Notebook: changes to an antibody Fv against a bacterial peptide methionine sulfoxide reductase

The target was peptide methionine sulfoxide reductase from bacteria, possibly a single domain of it.

Target sequence: MASGPKPQYLLRLDELTDGYSVVLYGNKKWGATKTTFTGGRSTKFYAEALDGSDFISLNLYRTRNGPKLKPCEMPAEKVIDFLKNYICFDQP

Starting binder, an antibody Fv with heavy chain (H:) and light chain (L:): VH: EVQLVESGGGLVQPGRSLRLSCTTSGFTFSDYSMSWFRQAPGKGLEWVGFIRSKAQGGTAEYAAFVKGRFTISRDDSRSIAYLQMTSLKPEDTAVYYCSRIHPDDKGDDYWGQGTLVTVSS VL: DILMTQTPLSLSVTPGQPASISCKSSQSLTYFDGKTLLYWYLQKPGQSPQLLIYEASNRASGVPERFSGSGSGTDFTLKIRRVEAEDVGVYYCMQVGGGSETFGQGTKVEIK

A model of the two together, with the target as the first chain:
């Protein structure tokens, strides 16, 4: 595999623990759910603004040639922006 | 010249173990991820698993049917990939192929000749 | 798992005539980096598989121009413009991106 820095949006997805969490994005609280399947080869991510105004949905697959994102019927840029810019909200 | 040669196949009883080797030459083995596939007699191709290159972490992934029975490993100093099979069942009877994974999503560009594993009482 | 369905499962073709093989996936094979992770392999009688087409439409090194791949999303086609005797064998489509790697059932191409 040709080497290069891992895109920040992938690192940010990795920073979330599996399961449900609340994050801040666009001055709103979002409920975000990250579910990992098949020993980590597949990740589903779904987030919804708690006011119901918007959502994010994607799959990540760890393929033979590295991670590949598949947005779920939305522009890739929308998903990338969310991942790059969310702020963890559930700190004590 | 790129070459891949599988070996270690044979007749084995159900429940037993067998280790296959994929001996390679003609390329820098440590730079490449490697796949294992199989093909039951008269049937189609089936993915068994792959092992990532050293640069990608050297980790292995497996098809669901494997269920912990097979282990893929690599020895970069000898340029060999291995498929360790345990708890063999008659349905594991197949020709087993190794292949080299092209790093730029260009598929499995070189394949070995295959080695036959027969699991029978 | 992504299911891969090939049609037809068998073809008998007169030399010099075209052949067309369909491959349909149960999910889109297009990823946001723009790649379509769909591949075609040929297994000639008594031989190991060989790569024909990568990323849906690109011929692998050394593959004759009479082979072409097309399609996107879930619908893919392999075409052989003028079938030659050396093209006999079983053709497989394959996907590598859906958390597992899966092949179609294979299409046997024969000369008649």
């Amino acid at each position: 595999m040709a080497s290069g820095p891992k895109p920040q949006y992938l690192l940010r997805l990795d920073e979330l623990t599996d399961g449900y969490s609340v994050v801040l994005y666009g001055n709103k609280k979002w409920g975000a759910t990250k579910t990992t399947f098949t020993g980590g080869r597949s990740t589903k991510f779904y987030a919804e603004a708690l006011d119901g105004s918007d959502f994010i949905s994607l799959n990540l697959y760890r393929t033979r040639n590295g991670p590949k994102l598949k947005p779920c019927e939305m522009p890739a840029e929308k998903v990338i922006d969310f991942l790059k810019n969310y702020i963890c909200f559930d700190q004590p | 010249e790129v070459q891949l040669v599988e070996s270690g196949g044979g007749l084995v009883q159900p429940g037993r173990s067998l280790r296959l080797s994929c001996t390679t030459s003609g390329f820098t083995f440590s730079d490449y991820s490697m796949s294992w596939f199989r093909q039951a007699p008269g049937k189609g191709l089936e993915w068994v698993g792959f092992i990532r290159s050293k640069a990608q972490g050297g980790t292995a992934e497996y098809a669901a049917f494997v269920k912990g029975r097979f282990t893929i490993s690599r020895d970069d100093s000898r340029s060999i990939a291995y498929l360790q099979m345990t708890s063999l069942k008659p349905e594991d009877t197949a020709v087993y192929y190794c292949s080299r994974i092209h790093p730029d999503d260009k598929g499995d560009d070189y394949w070995g000749q295959g080695t036959l594993v027969t699991v029978s009482s | 798992d992504i299911l891969m369905t090939q049609t037809p499962l068998s073809l008998s073709v007169t030399p010099g005539q075209p052949a067309s093989i369909s491959c349909k996936s149960s999910q889109s094979l297009t990823y946001f980096d723009g790649k379509t992770l769909l591949y075609w392999y040929l297994q000639k009688p008594g031989q190991s598989p060989q790569l024909l087409i990568y990323e849906a439409s690109n011929r692998a090194s050394g593959v004759p121009e009479r082979f072409s791949g097309s399609g996107s999303g879930t619908d893919f086609t392999l075409k052989i413009r003028r079938v030659e005797a050396e093209d006999v064998g079983v053709y497989y489509c394959m996907q590598v991106g859906g958390g597992s790697e899966t092949f179609g059932q294979g299409t046997k191409v024969e000369i008649k």

Nothing here was measured: structures and outcomes alike were computed, with the effect of each change inferred from how a structure prediction model scored the interface. Residues are numbered sequentially along each chain, not by an antibody scheme; those with an H: or L: prefix are the binder's.

Trial 1. The first candidate carried L:G97K, in CDR-L3. In the parent, here the starting binder, L:Gly97 only grazed the target's Thr63. Re: L:G97K on this binder — it was predicted to bind the target more loosely. The parent stayed as it was. The model did not settle on a reliable placement for the candidate, so no contacts could be read for L:Lys97, and the loss went unexplained.

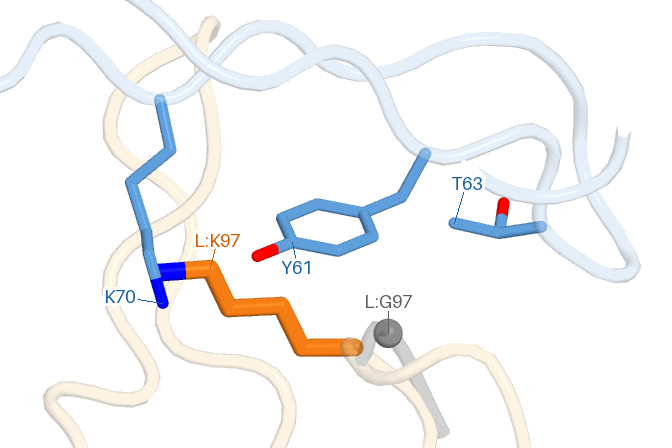
L:G97K laid onto the earlier design's pose, with the old side chain in gray, the new one in orange and the target's Tyr61, Thr63 and Lys70 in blue. These views use one predicted model apiece and draw its polar contacts as dashes; the text counts only contacts that most of the models share.

Trial 2. The candidate was H:Q56L/L:K35Y. H:Gln56, in CDR-H2, made slight contact with the target's Arg64 and Asn65. L:Lys35, in CDR-L1, sat near Lys68, a pairing of like charges. So, the H:Q56L/L:K35Y variant versus the parent: the variant was predicted to bind more weakly, and the parent was kept. No dependable pose emerged. The old contacts did not explain the result, since removing L:Lys35 should, if anything, have eased a repulsion.

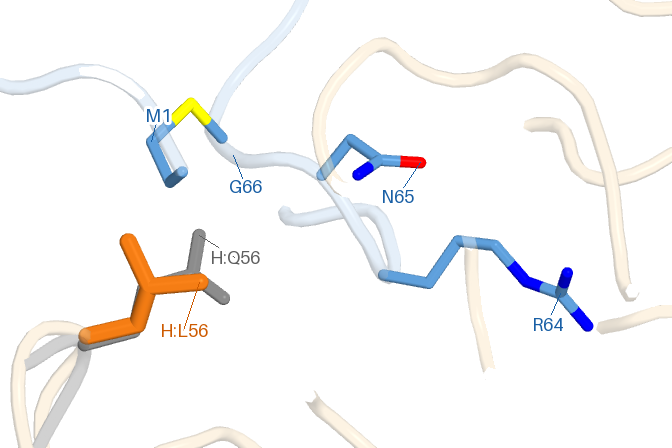
H:Q56L laid onto the earlier design's pose, with the target's Met1, Arg64, Asn65 and Gly66.

Trial 3. The candidate was H:D104G/L:T30Y. H:Asp104, in CDR-H3, lightly touched the target's Asn65, and L:Thr30, in CDR-L1, lightly touched Lys70. The pair of changes was predicted to render the binder less potent at binding the target, and the parent stood. The candidate's own contacts could not be trusted. One possible cost was the loss of an acidic side chain opposite a target surface rich in lysine and arginine, but the two changes were not separated.

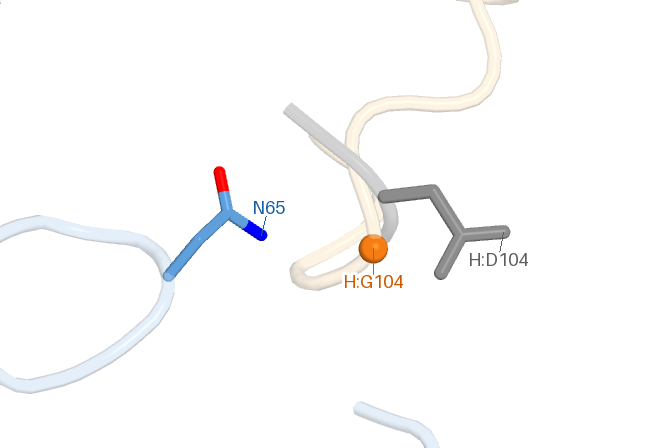
H:D104G laid onto the earlier design's pose, with the target's Asn65.

Trial 4. The candidate was H:F50P/L:E101R. H:Phe50, in CDR-H2, lay against the target's Arg64, and L:Glu101, in CDR-L3, formed a salt bridge with the same arginine. Mutant H:F50P/L:E101R; the target binding was predicted to be greatly diminished. The parent was retained. The model offered no convincing pose. Swapping an acid for a base beside Arg64 probably turned attraction into repulsion, though the loss of the aromatic ring may have contributed as well.

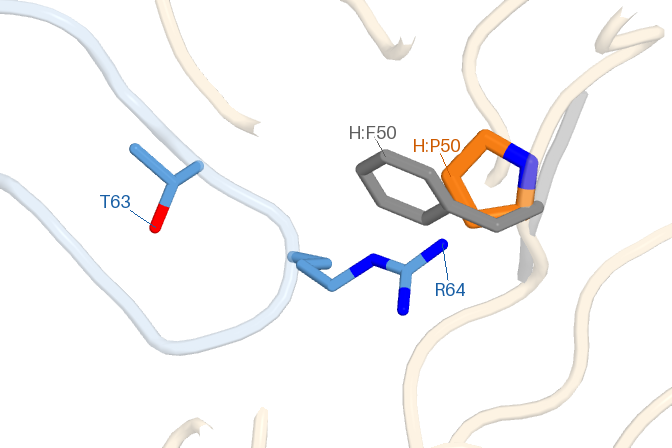
H:F50P laid onto the earlier design's pose, with the target's Thr63 and Arg64.

Trial 5. The candidate was H:S35Q/L:L37Y. H:Ser35, in CDR-H1, hydrogen-bonded to the target's Arg64, and L:Leu37, in CDR-L1, rested on Lys68. H:S35Q/L:L37Y was predicted to weaken binding, and the parent did not change. Where the new side chains would sit remained uncertain. Both were larger than the ones they replaced, so crowding was a plausible cause, but which change mattered more could not be told.

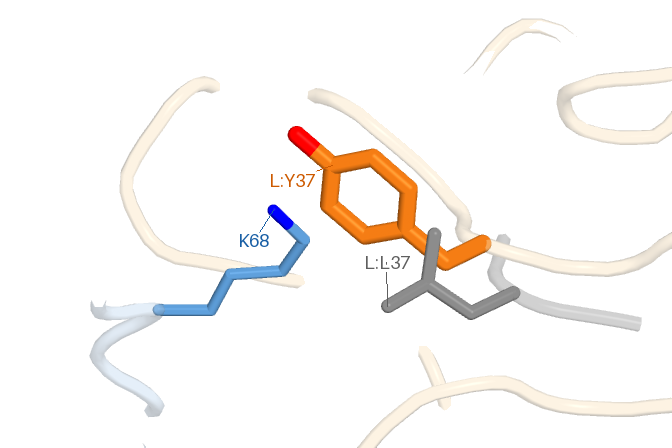
L:L37Y, with the target's Lys68.

Trial 6. The candidate was H:D105N/L:Y31A. H:Asp105, in CDR-H3, packed against the target's Asn65 and made a salt bridge with Lys68. L:Tyr31, in CDR-L1, covered Tyr61, Lys68 and Lys70. For this binder, H:D105N/L:Y31A was predicted to hinder binding badly, and the parent was kept. No trustworthy pose was found. Asparagine has no charge to offer Lys68, and alanine has little surface to replace a tyrosine's; either loss, or both, could lie behind the large drop.

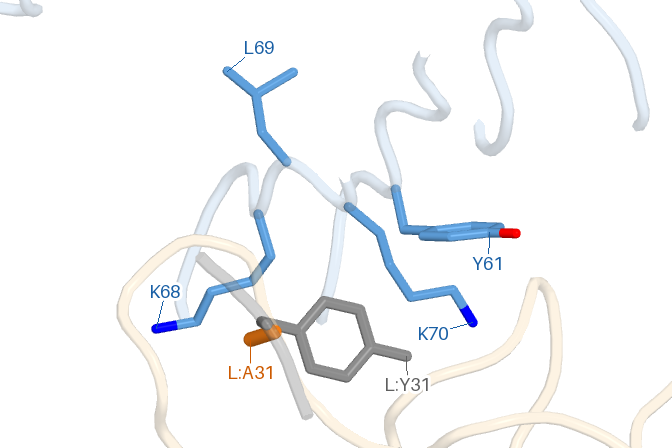
L:Y31A laid onto the earlier design's pose, with the target's Tyr61, Lys68, Leu69 and Lys70.

Trial 7. The candidate was L:D33N/L:E101Q. L:Asp33, in CDR-L1, formed a salt bridge with the target's Lys68, and L:Glu101, in CDR-L3, formed one with Arg64. Re: L:D33N/L:E101Q on this binder — it was predicted to bind the target more loosely. The parent remained in place. Again the pose was unreliable. Each change kept roughly the same size and polarity but removed a negative charge, so the likely cost was weaker attraction to the two basic residues.

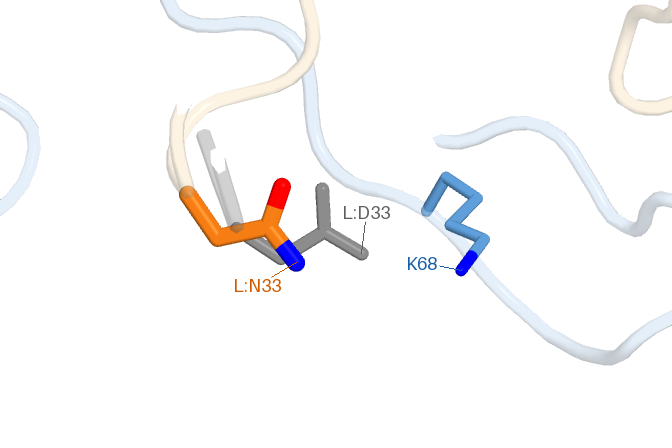
L:D33N laid onto the earlier design's pose, with the target's Lys68.

Trial 8. The candidate carried L:G99Q, in CDR-L3. L:Gly99 had no side chain to contribute, but its backbone hydrogen-bonded to the target's Arg41. So, the L:G99Q variant versus the parent: the variant was predicted to bind more weakly, and the parent was carried on. The new contacts could not be read with confidence. A long side chain may have been too bulky where the parent had none.

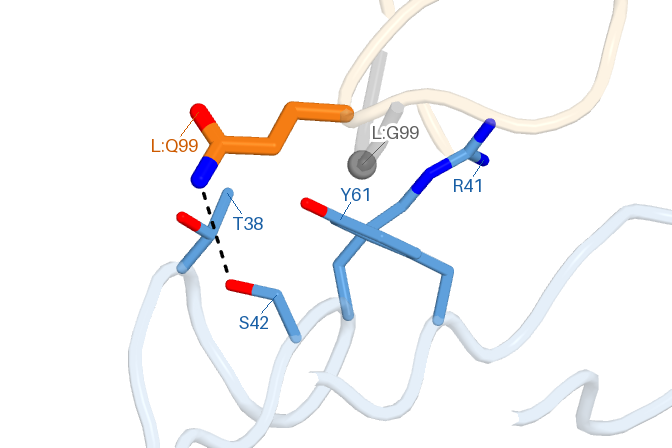
L:G99Q, with the target's Thr38, Arg41, Ser42 and Tyr61.

Trial 9. The candidate was H:S33E/H:D105V. H:Ser33, in CDR-H1, made only slight contact with the target's Arg64, while H:Asp105, in CDR-H3, held its salt bridge with Lys68 and packed on Asn65. The two changes were predicted to render the binder less potent at binding the target, so the parent was unchanged. The model could not place the candidate firmly. Valine cannot form a salt bridge, which probably hurt; the effect of H:Glu33 was not isolated.

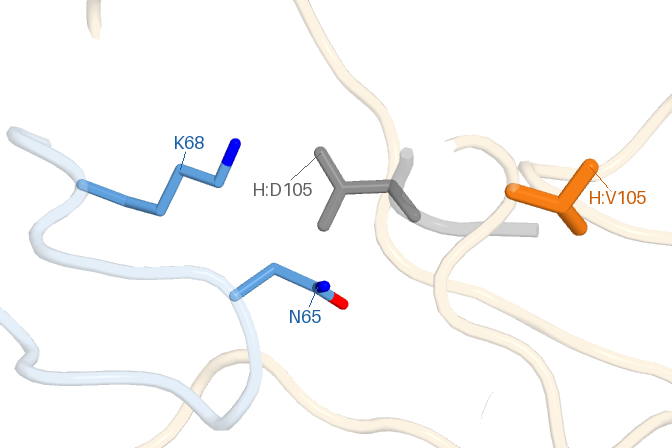
H:D105V laid onto the earlier design's pose, with the target's Asn65 and Lys68.

Trial 10. The candidate was H:Q56N/H:G57W, two neighbors in CDR-H2. H:Gln56 barely met the target's Arg64 and Asn65, and H:Gly57 had no steady contact. Mutant H:Q56N/H:G57W; the target binding was predicted to be enhanced. The candidate became the parent, carrying both changes forward. The predicted pose shifted. The side chain of H:Asn56 hydrogen-bonded to the backbone of Asn65, and H:Trp57 reached the backbone of Gly4 and Pro5 while packing on Gly4, Pro5, Lys6, Pro7, Leu10 and Pro67. H:Glu61 and H:Tyr62 lost contacts with Arg41. The broad aromatic surface of tryptophan probably suited this proline-rich patch, but the changes were not tested apart.

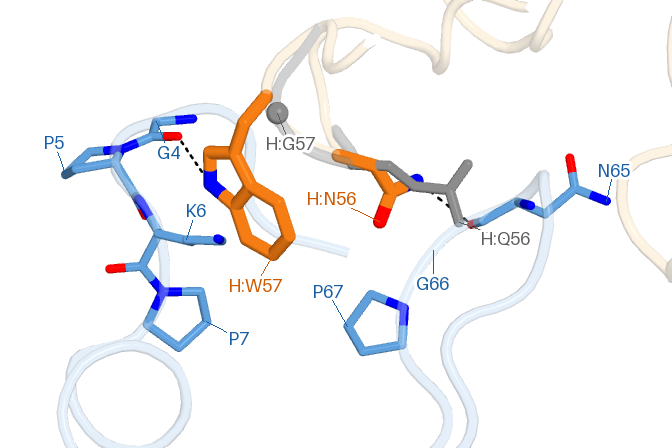
H:G57W and H:Q56N, the old binder laid onto the new pose, with the target's Gly4, Pro5, Lys6, Pro7, Asn65, Gly66 and Pro67.

Trial 11. The candidate was H:I101Q/H:D108K, both in CDR-H3. H:Ile101 packed against the target's Arg64, and H:Asp108 made a salt bridge with it. H:I101Q/H:D108K was predicted to weaken binding, and the parent was kept. H:Gln101 still packed on Arg64, but H:Lys108 now placed a like charge near it. H:Lys54 gained contacts with Ser3, while H:His102 lost a backbone hydrogen bond to Asn65 and H:Asp105 lost its contacts with Thr63. The charge reversal at H:108 was the likeliest cause, though the changes came together.

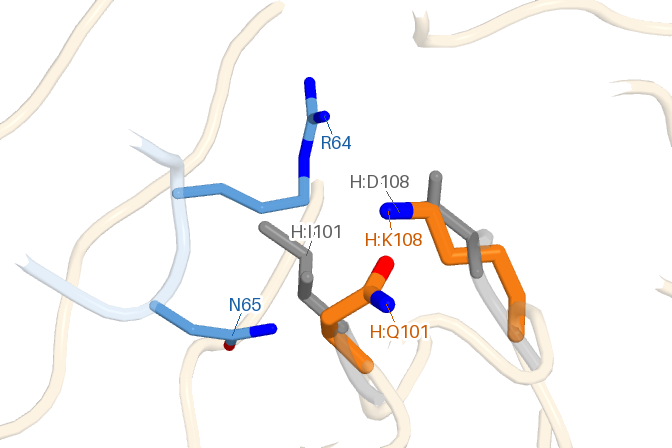
H:I101Q and H:D108K, with the target's Arg64 and Asn65.

Trial 12. The candidate carried L:G99S, in CDR-L3. In the shifted pose, L:Gly99 shared a backbone-to-backbone hydrogen bond with the target's Thr38. For this binder, L:G99S was predicted to be binding-neutral, and the parent was not replaced. L:Ser99 only brushed Thr38, Gly39 and Arg41, but the backbones of L:Gly98 and H:Lys54 gained hydrogen bonds to Arg41 and Ser3. These gains may have offset the lost bond, and serine is small enough to replace glycine with little added bulk.

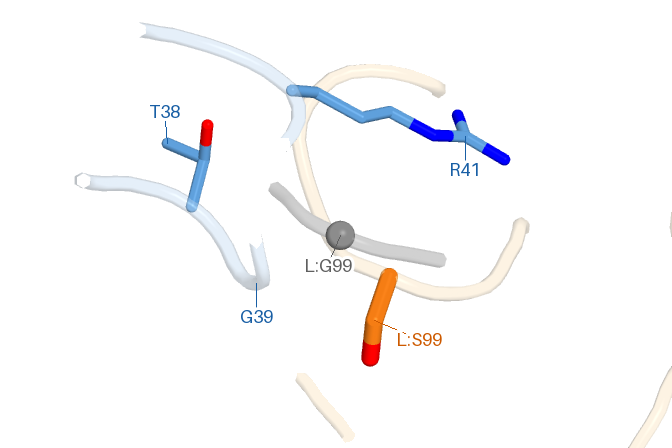
L:G99S, with the target's Thr38, Gly39 and Arg41.

Trial 13. The candidate was H:H102Y/L:F32S. H:His102, in CDR-H3, hydrogen-bonded through its backbone to the target's Asn65. L:Phe32, in CDR-L1, packed on Phe37, Lys44 and Asn59. Re: H:H102Y/L:F32S on this binder — it was predicted to bind the target far more loosely. The parent stayed. The candidate had no dependable pose. Serine is small and polar and could not replace the aromatic packing of L:Phe32, a likely source of loss, but H:Tyr102 may also have played a part.

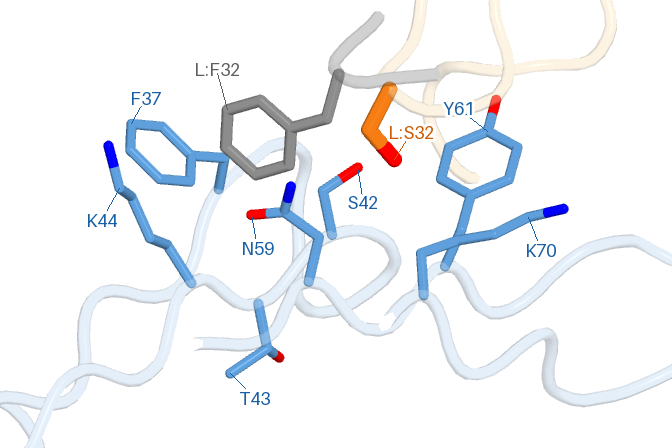
L:F32S laid onto the earlier design's pose, with the target's Phe37, Ser42, Thr43, Lys44, Asn59, Tyr61 and Lys70.

Trial 14. The candidate was L:V96I/L:G99S, both in CDR-L3. L:Val96 hydrogen-bonded through its backbone to the target's Arg41, and L:Gly99 shared its backbone bond with Thr38. So, the L:V96I/L:G99S variant versus the parent: the variant was predicted to bind tighter. It became the parent, with both changes kept. L:Ile96 packed on Arg64, L:Ser99 packed on Thr38, and the backbone of L:Gly98 bonded to Arg41; H:Asp105 lost its contacts with Thr63. Since L:G99S alone had been level on the same parent, the gain probably came from the slightly larger, greasy isoleucine, or from the two changes acting together.

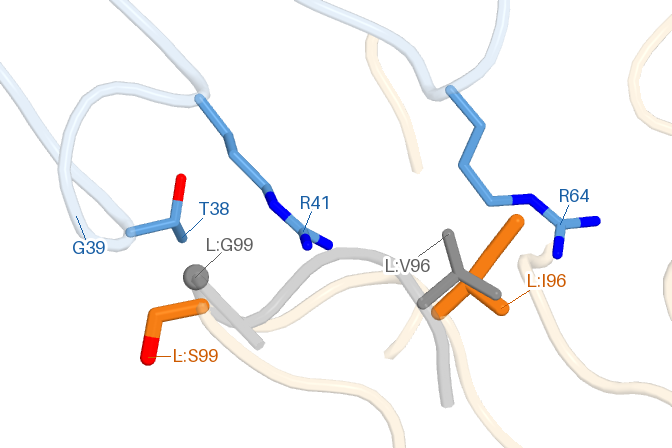
L:G99S and L:V96I, with the target's Thr38, Gly39, Arg41 and Arg64.

Trial 15. The candidate carried L:Y31R, in CDR-L1. L:Tyr31 had packed on the target in the starting pose, but in the current parent it had no steady contact. L:Y31R was predicted to render the binder more potent at binding the target, and the candidate became the parent. L:Arg31 packed on Tyr61, although it also brought a like charge near Lys70. L:Phe32 gained packing on Lys44, and L:Asp33 gained a backbone hydrogen bond to Tyr61 and packed on it; H:Ser33 lost a hydrogen bond to Asn65. The long arginine resting on an aromatic ring probably outweighed the nearby repulsion.

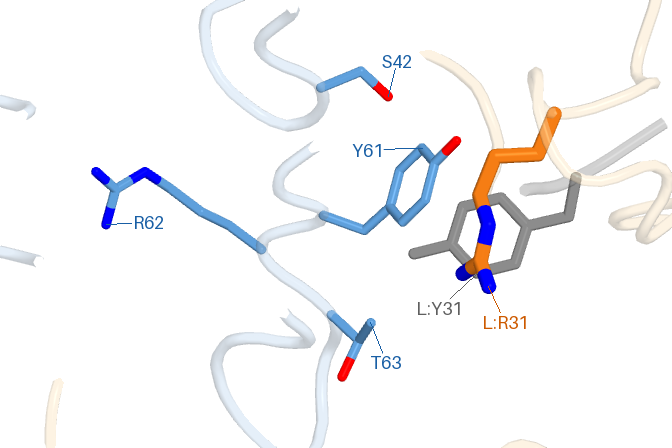
L:Y31R, with the target's Ser42, Tyr61, Arg62 and Thr63.

Trial 16. The candidate carried H:K106E, in CDR-H3. H:Lys106 had no steady contact with the target. Mutant H:K106E; the target binding was predicted to be preserved, at about the parent's level, and the parent was left alone. H:Glu106 hydrogen-bonded with Arg64 through its own backbone and, through its side chain, to the backbone of Arg64. H:Ser33 and H:Ser35 gained hydrogen bonds to Asn65 and Arg64, and L:Glu101 packed on Arg64. Why these additions brought no predicted gain was not clear from the contacts.

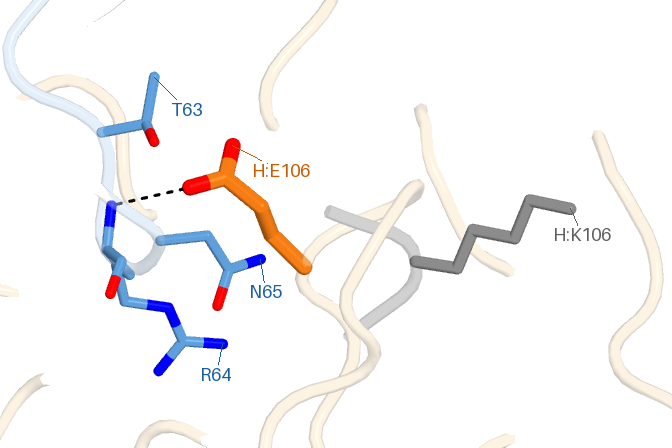
H:K106E, the old binder laid onto the new pose, with the target's Thr63, Arg64 and Asn65.

Trial 17. The candidate was H:K106E/L:G97K, the first in CDR-H3 and the second in CDR-L3. H:Lys106 still had no steady contact, and L:Gly97 only skimmed the target's Thr38. H:K106E/L:G97K was predicted to improve binding, and the candidate became the parent. H:Glu106 made the same hydrogen bonds with Arg64 and also packed on it. L:Lys97 hydrogen-bonded to Thr38 through its backbone and packed on it. L:Phe32 gained packing on Ser42, and L:Arg31 no longer sat close to Lys70. H:K106E alone had been level, so the gain probably depended on L:Lys97, whose longer side chain added surface against Thr38, or on the pair.

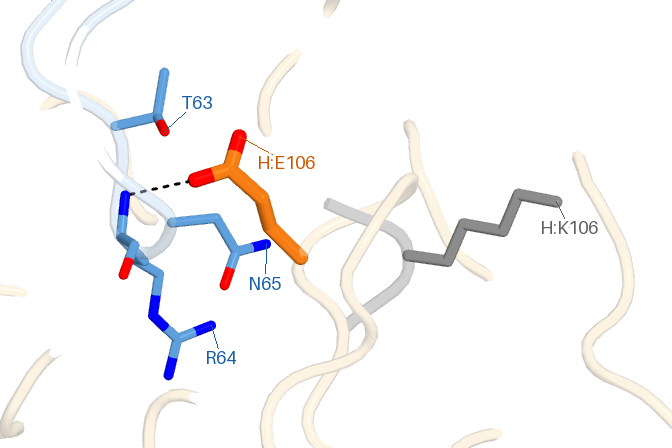
H:K106E, the old binder laid onto the new pose, with the target's Thr63, Arg64 and Asn65.

The best design overall was the candidate from trial 17, predicted to bind far better than the starting binder. It carried H:Q56N, H:G57W, H:K106E, L:Y31R, L:V96I, L:G97K and L:G99S.

Final binder: VH: EVQLVESGGGLVQPGRSLRLSCTTSGFTFSDYSMSWFRQAPGKGLEWVGFIRSKANWGTAEYAAFVKGRFTISRDDSRSIAYLQMTSLKPEDTAVYYCSRIHPDDEGDDYWGQGTLVTVSS VL: DILMTQTPLSLSVTPGQPASISCKSSQSLTRFDGKTLLYWYLQKPGQSPQLLIYEASNRASGVPERFSGSGSGTDFTLKIRRVEAEDVGVYYCMQIKGSSETFGQGTKVEIK

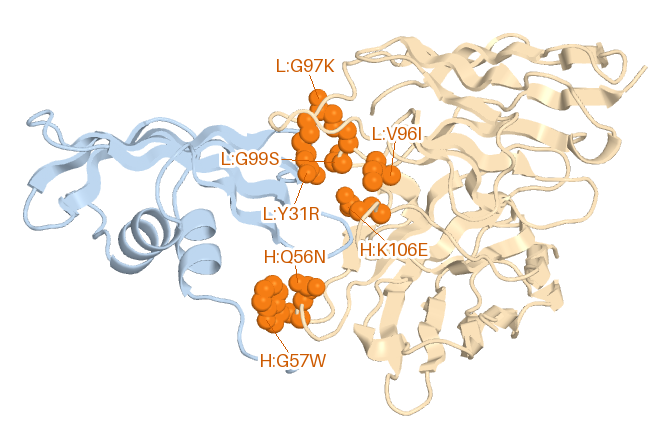
The whole final complex, target in pale blue and binder in pale orange, with the side chains that differ from the start shown as orange spheres.

What this target wants, as far as the predictions go, is a binder built around Arg64. They favor acids at H:108 and L:101, where H:Asp108 and L:Glu101 form salt bridges with it, and packing from H:Phe50, H:Ile101 and L:Ile96. Basic replacements at H:108 and L:101 were both in weaker candidates, as was the neutral L:Gln101, though always alongside another change.

The Gly4 to Pro7 stretch, with Pro67, favors a broad aromatic at H:57, with a small polar residue at H:56 to reach Asn65; these two were tested only as a pair. Around Phe37, Lys44 and Tyr61, the predictions favor keeping an aromatic at L:32 and, in the later pose, a long arginine at L:31. L:Asp33 also appears worth keeping, although its change was never tested alone. H:Asp105 is less certain: both replacements did worse in the starting pose, yet it has no listed contact in the final one.

Near Thr38 and Arg41, L:99 favors a small residue: glycine and serine were level, while glutamine was worse. Lysine at L:97 depended on its setting, poor in the starting binder but part of a better candidate later. Positive charge is therefore not ruled out everywhere; the predictions advise against it mainly where it faces Arg64. They also advise against giving up aromatic packing for small or polar side chains, and against reading every added contact as a gain, since H:K106E added several and stayed level on its own.